Researcher: The target is a bacterial RanBP2-type domain-containing protein, or possibly one domain of it. The site spans a helical face and loops near its C-terminus.

Target sequence: MKLIYTHENKLLVENARNLLQMEGIETVMKNEFSSGAAGDLAPLDTWPELWLVDEIQLEKANALLEKMAEQAEGNDWRCNNCQEVNGAAFEVCWSCGSPA

Starting design, a 92-residue, three-helix minibinder: DSELEELLEKIEEEAEAQREELKEYVRESDEVIEEDGSSEEKEELLEIIDELQDFTNKQVEKIDDPKEKIKLAIKYNNDFIFTVLKKLKELQ

Folding the sequences together gives this model.
């Protein structure tokens, strides 16, 4: 097995697992009970980890995780209606529903 | 189909659990809140967390195709976490 993703926030690791599961890629999550609330800074050796079971799938798994990361990477944007700052992935303002 | 719907339910349960953990972290943390304005900023952040969750649920609910629902849920739940973490950093 090979480590392919880890983050201090458990939901991000769970989302990576769920993305791969949707595409038929089997993984094992380790340290899944060691994190607290989101934003909790667990020691590095206790961060949730996602391990790829079949290493032949490594290239496919990495491509999917890179695509997921690209969706989060754009620039933040400010809503013209309510001035709230939105992450790049949001197509409408999370605060007021106005389009980008 | 039923496997994708079970995965979506798991995703939604995990997101709800994370929302509750975030709120508890905010309620208990002195590091989130400046000493002089702590209760107002804390309550505002708790409201923002609820608003973000309601927003993501509404957007996901609009999608009919299970696979597209899952993609959107993952995308928005990741951005939800990053948005909250950015706001927490601004308060520290």
């Amino acid at each position: 097995m090979k480590l392919i993703y880890t983050h201090e926030n458990k939901l991000l690791v769970e989302n990576a697992r769920n993305l791969l599961q949707m595409e038929g890629i089997e993984t094992v999550m380790k340290n899944e009970f060691s994190s607290g609330a989101a934003g909790d800074l667990a020691p590095l050796d206790t961060w949730p980890e996602l391990w790829l079971v079949d290493e032949i799938q490594l290239e496919k798994a990495n491509a999917l995780l890179e695509k997921m990361a690209e969706q989060a990477e754009g620039n933040d944007w400010r809503c013209n209606n309510c001035q709230e700052v939105n992450g790049a992935a949001f197509e409408v303002c999370w605060s007021c529903g106005s389009p980008a | 189909d039923s496997e994708l719907e079970e995965l979506l339910e798991k995703i939604e349960e995990e997101a709800e659990a994370q929302r509750e953990e975030l709120k508890e972290y905010v309620r208990e943390s002195d590091e989130v809140i400046e000493e002089d304005g702590s209760s107002e900023e804390k309550e505002e952040l708790l409201e923002i967390i609820d608003e973000l969750q309601d927003f993501t649920n509404k957007q996901v609910e609009k999608i009919d195709d299970p696979k597209e629902k899952i993609k959107l849920a993952i995308k928005y739940n990741n951005d939800f976490i990053f948005t909250v973490l950015k706001k927490l950093k601004e308060l520290q």

Modeller: All structures and binding effects here are predicted by computation rather than measured.

Researcher: What do L4Y, Q59I, K67I and K86I do together?

Modeller: The modelled interaction gets weaker. On helix 3, K86 loses its salt bridge to target D76, and K67 its packing on target M22. Isoleucine cannot pair with an acid, which may contribute. Positions 4 and 59 remain peripheral.

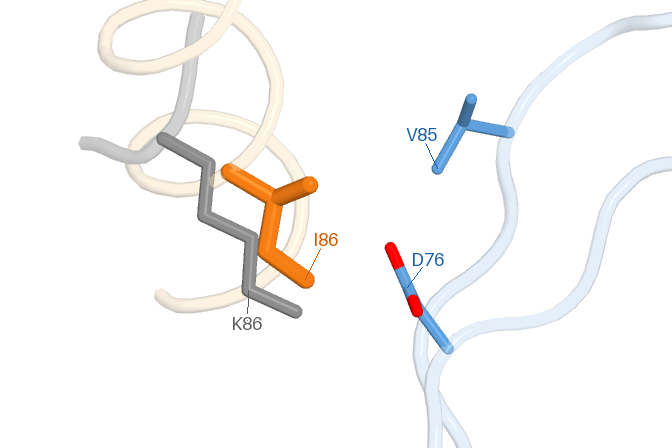
K86I near target D76 and V85, with the old side chain gray, the new one orange and target residues blue. Each close-up shows one of several predicted models, with close polar atoms joined by dashes; some don't hold up in repeat predictions, and the text doesn't count them.

Researcher: And E14K, A15Y, F55Y and K75W?

Modeller: This is a poorer predicted binder, with no reliable placement. The mutations remove salt bridges to target R17 and E91, and add a hydroxyl to helix 2's F55, which lies against target F90, V92, C93 and W94. Any of these could matter.

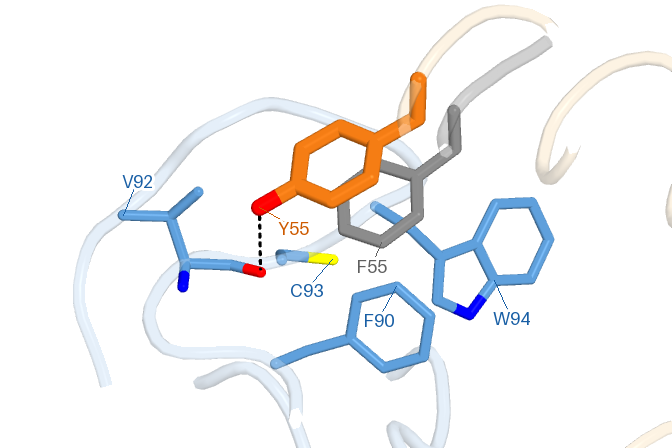
F55Y with target F90, V92, C93 and W94.

Researcher: What about I11F and Y25Q, on helix 1?

Modeller: Predicted binding is essentially unchanged. Phenylalanine rests on target N18 as isoleucine does, and Q25 trades a glancing contact for a hydrogen bond to target N9. The starting design remains the reference.

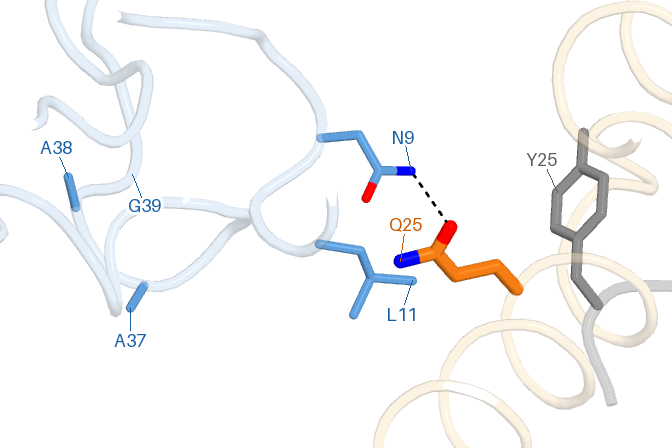
Y25Q with target N9, L11 and A38.

Researcher: E14D with E21V?

Modeller: The modelled interaction holds level. The shorter aspartate keeps the hydrogen bond to target N18 but loses the salt bridge to target R17. V21 gains packing on target L11, perhaps compensating.

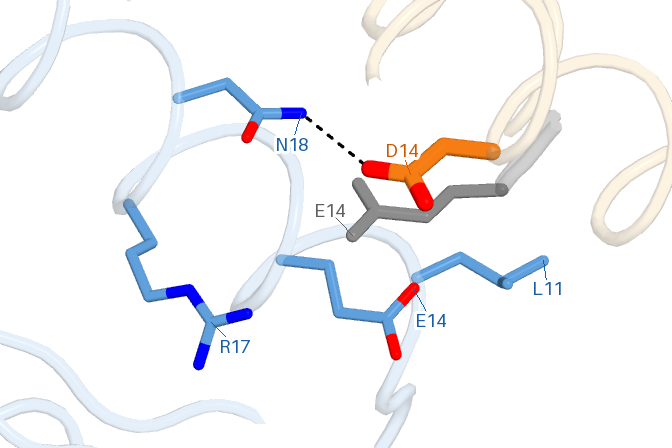
E14D with target E14, R17 and N18.

Researcher: How do E51K and K87H fare?

Modeller: Predicted binding stays similar. Helix 2's position 51 lies against target W94 with either charge, probably through its hydrocarbon stem. H87 gives up the salt bridge to target E84, which seems dispensable here.

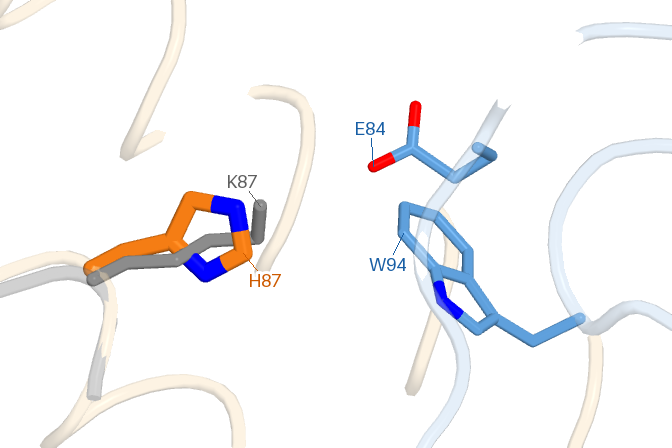
K87H with target E84 and W94.

Researcher: What happens with Q18I and Y76W?

Modeller: The modelled interaction weakens. I18 keeps target L11 but loses target A38. On helix 3, Y76 sits against target F90 and hydrogen-bonds to the target's E91 backbone; tryptophan only grazes that loop, perhaps because its larger ring fits poorly.

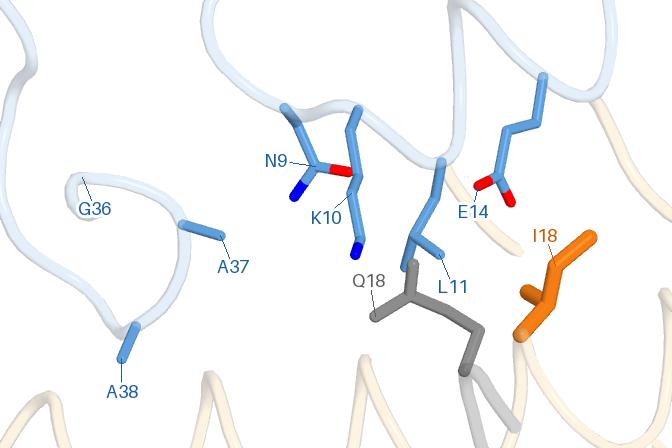
Q18I with target L11, E14 and A38.

Researcher: L7N and L22N?

Modeller: That gives a much poorer predicted binder, without a dependable pose. In the reference, these helix 1 leucines cover target N18, M22 and A38. Asparagine offers less nonpolar surface and favors helices less, so packing or folding may suffer.

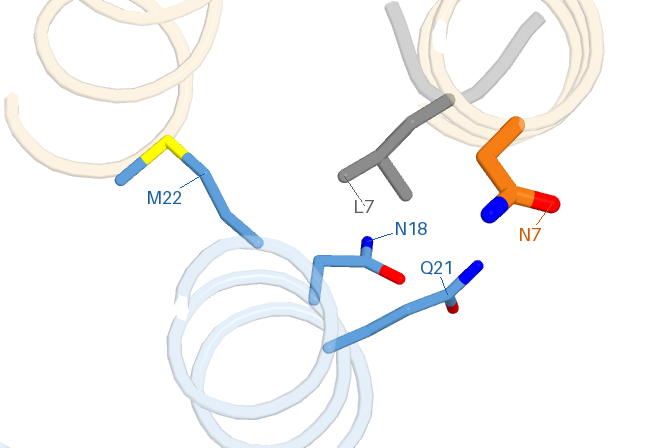
L7N, overlaid on the earlier pose, with target N18, Q21 and M22.

Researcher: What about I11F, Q18R, Y25Q and I70M?

Modeller: The modelled interaction gets stronger, making this the reference. R18 keeps target L11, adds packing on target E14 and hydrogen-bonds to target N18, exploiting arginine's long stem and polar tip. M70 covers target M22, like isoleucine. I11F and Y25Q repeat their earlier, neutral contacts, so Q18R, I70M or both probably make the difference.

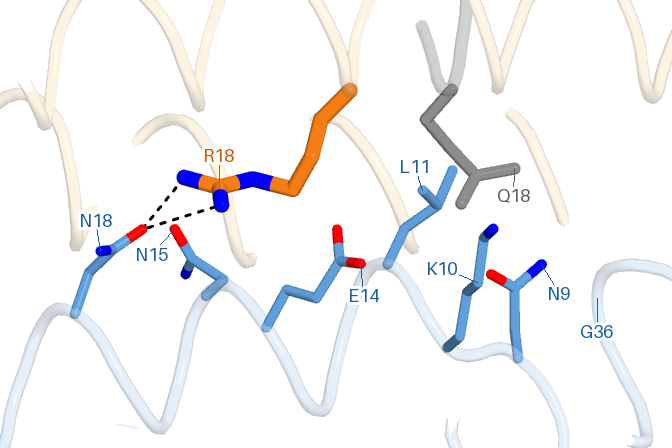
Q18R with target L11, E14 and N18.

Researcher: And E51K with Q59E?

Modeller: Predicted binding hardly moves. K51 stays on target W94 and adds a hydrogen bond to target S95, without evident benefit. Position 59, also on helix 2, goes from brushing target V92 to no lasting contact.

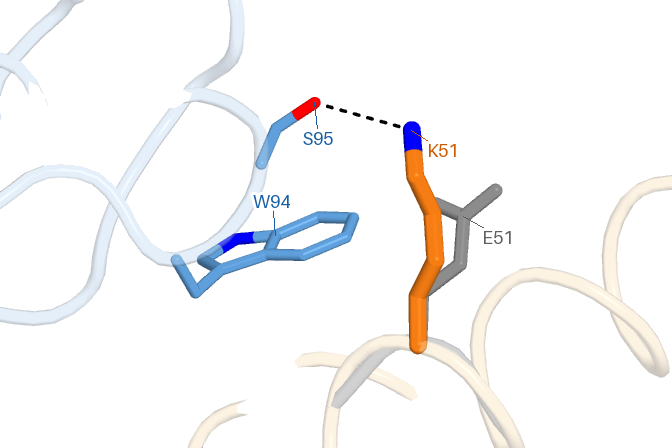
E51K with target W94 and S95.

Researcher: I48L, K75R, Y76P and L85Y?

Modeller: The modelled interaction is far weaker, and the placement uncertain. The original residues touch target W94, E91, F90 and N9, respectively. Proline is a plausible culprit, since it removes Y76's ring and interrupts helix 3's backbone hydrogen bonding.

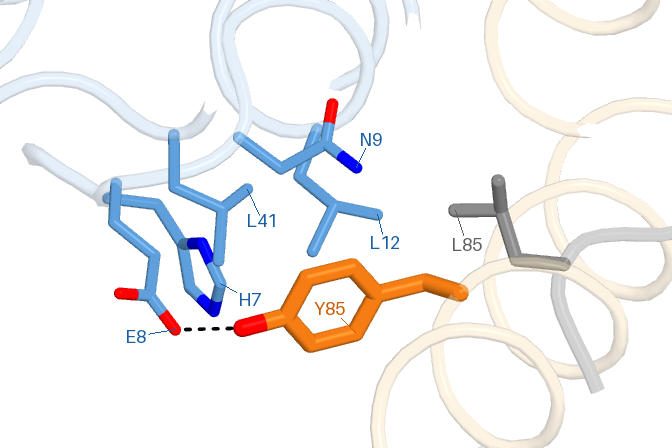
L85Y with target H7, N9 and L12.

Researcher: How about I48V and K67F?

Modeller: The variant is a comparable predicted binder. The smaller valine still reaches target W94. F67 loses the reference's salt bridge to target E23 but lies against both M22 and E23, so packing may substitute for charge.

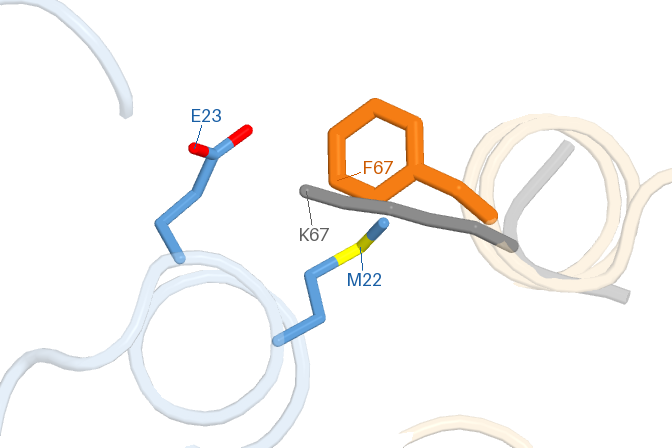
K67F with target M22 and E23.

Researcher: L22H with F55L?

Modeller: It is a far poorer predicted binder, with no trustworthy pose. Histidine brings polarity where L22 now meets target L11, and leucine removes the flat ring lying against target F90, V92 and W94. Either could disrupt nonpolar packing.

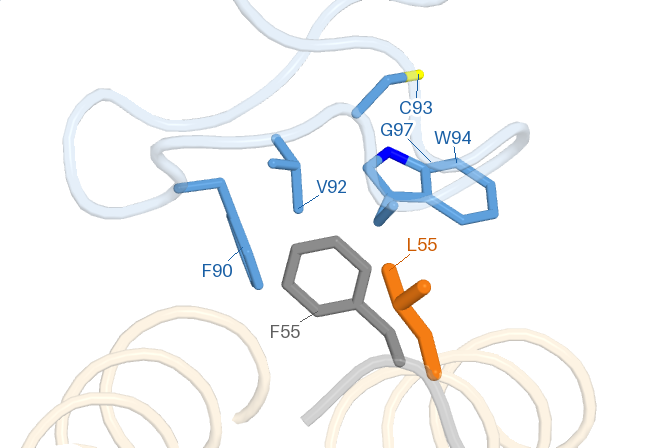
F55L with target F90, V92 and W94.

Researcher: What do L22E, K71P, K86W and K87W do?

Modeller: The modelled interaction weakens sharply, leaving the pose unresolved. A charge replaces the leucine against target L11, proline enters helix 3 opposite target M22, and W86 cannot form the salt bridge to target D76. Their effects cannot be separated.

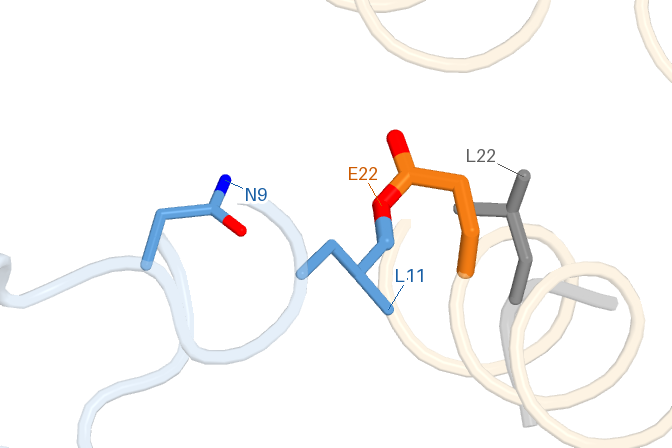
L22E with target N9 and L11.

Researcher: And Q59E with D79A?

Modeller: This is a much better predicted binder and becomes the reference. On helix 3, D79 touches target G87 through F90, with hydrogen bonds to the backbone; alanine simply rests on F90. Binder Y76 regains its hydrogen bond to the target's E91 backbone. Q59E remains peripheral and was neutral alongside E51K, so D79A is the likelier cause, perhaps by avoiding a buried charge.

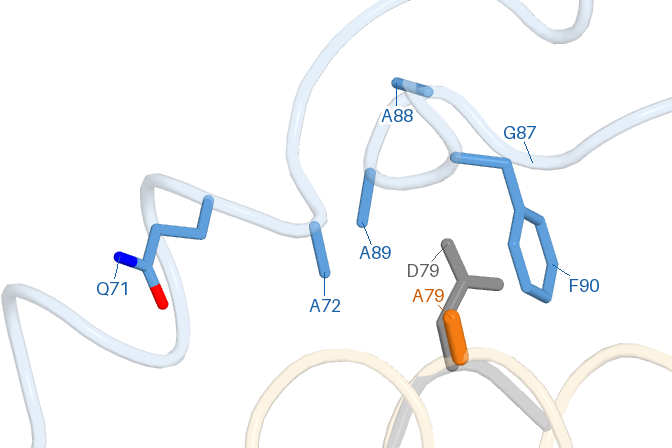
D79A with target G87, A88, A89 and F90.

Researcher: E51K, L52Q, A79G and T83S?

Modeller: The modelled interaction gets weaker. The pose shifts: Q52 leaves target W94 to hydrogen-bond with the target's A89 and E91 backbone. G79 and binder F55 both lose target F90, although S83 gains it. The new polar contacts apparently cannot replace the lost nonpolar packing.

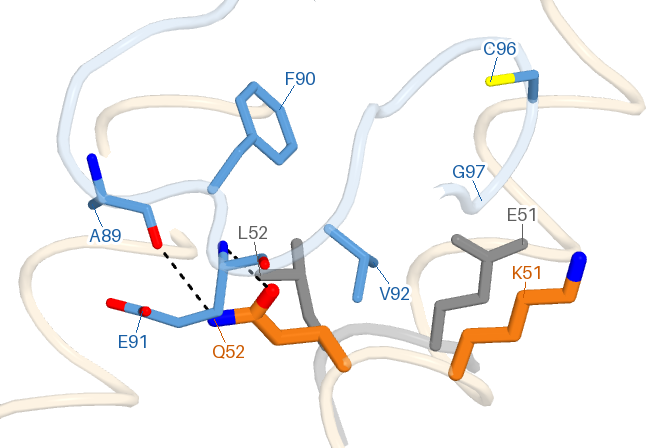
L52Q and E51K, with the old binder overlaid on the new pose, near target A89, F90, E91 and V92.

Researcher: What about V26I and K67Q?

Modeller: The variant is a poorer predicted binder. Position 26 has no stable target contact either way. Q67 loses the salt bridge to target E23 without the packing phenylalanine supplied, a possible explanation. Binder E21 and L22 also slip off target L11.

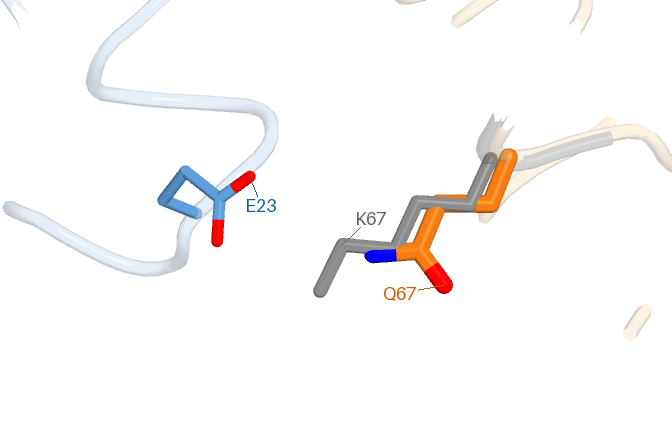
K67Q with target E23.

Researcher: E28D and F80M?

Modeller: The modelled interaction strengthens, and this becomes the reference. Before and after, helix 1's position 28 makes no consistent contact and helix 3's position 80 only skims target F90. Binder E14 and R18 recover hydrogen bonds to target N18 while others disappear, so the contacts don't explain the gain.

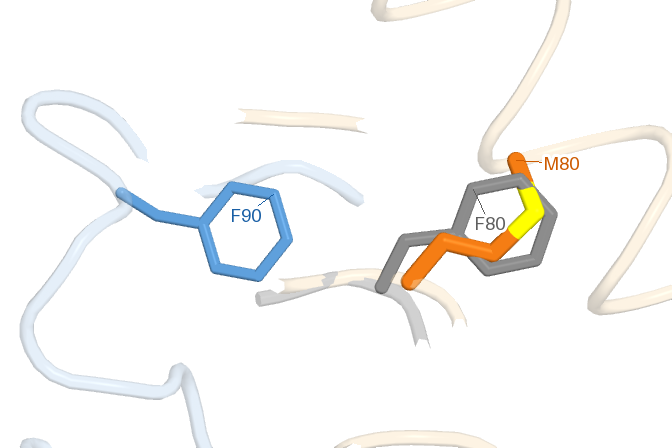
F80M with target F90.

Researcher: And L22P, F55W, Y76N and K87S?

Modeller: That is a much poorer predicted binder, with no credible placement. Proline probably distorts helix 1 opposite target L11. Both aromatic residues against target F90 change, one growing and one becoming small and polar, and serine cannot salt-bridge to target E84.

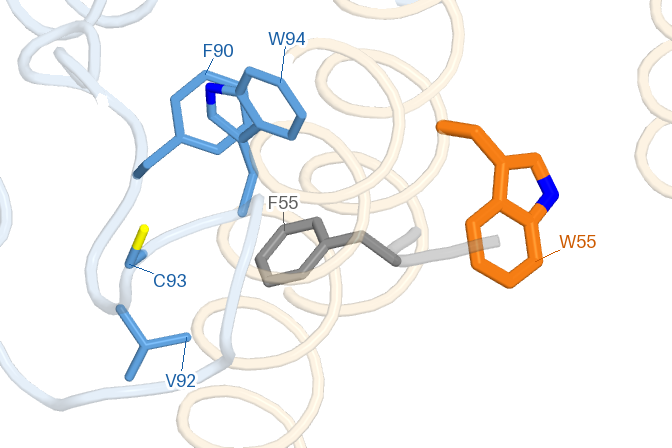
F55W, overlaid on the earlier pose, with target F90, V92 and W94.

Researcher: Which design is best overall?

Modeller: The one carrying I11F, Q18R, Y25Q, E28D, Q59E, I70M, D79A and F80M. It is a far better predicted binder than the start, with a confidently modelled interface.

Final design: DSELEELLEKFEEEAEARREELKEQVRDSDEVIEEDGSSEEKEELLEIIDELQDFTNKEVEKIDDPKEKMKLAIKYNNAMIFTVLKKLKELQ

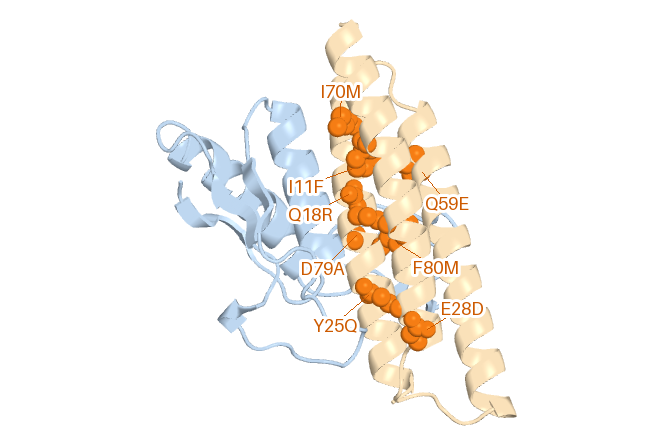
The final complex, target pale blue and binder pale orange, with side chains that differ from the start as orange spheres.

Researcher: So what does this target want from a binder?

Modeller: The predictions favor nonpolar cover on two patches. Target F90, V92 and W94 are met by binder I48, L52, F55 and Y76, with a small, uncharged alanine at 79. On the target's helical face, L11 and L12 take binder L22, I81 and F82, while M22 takes binder M70 and I74.

Around these, they favor a long polar side chain, arginine, at binder 18, reaching target E14 and N18. Binder lysines 67, 75 and 86 pair with target E23, E91 and D76, although phenylalanine also serves at 67. Binder position 51 tolerates either charge.

They disfavor prolines within the helices, polar replacements for binder L22 or L52, and changes to binder F55 or Y76. Those mutations always come with others, so each warning is an inference.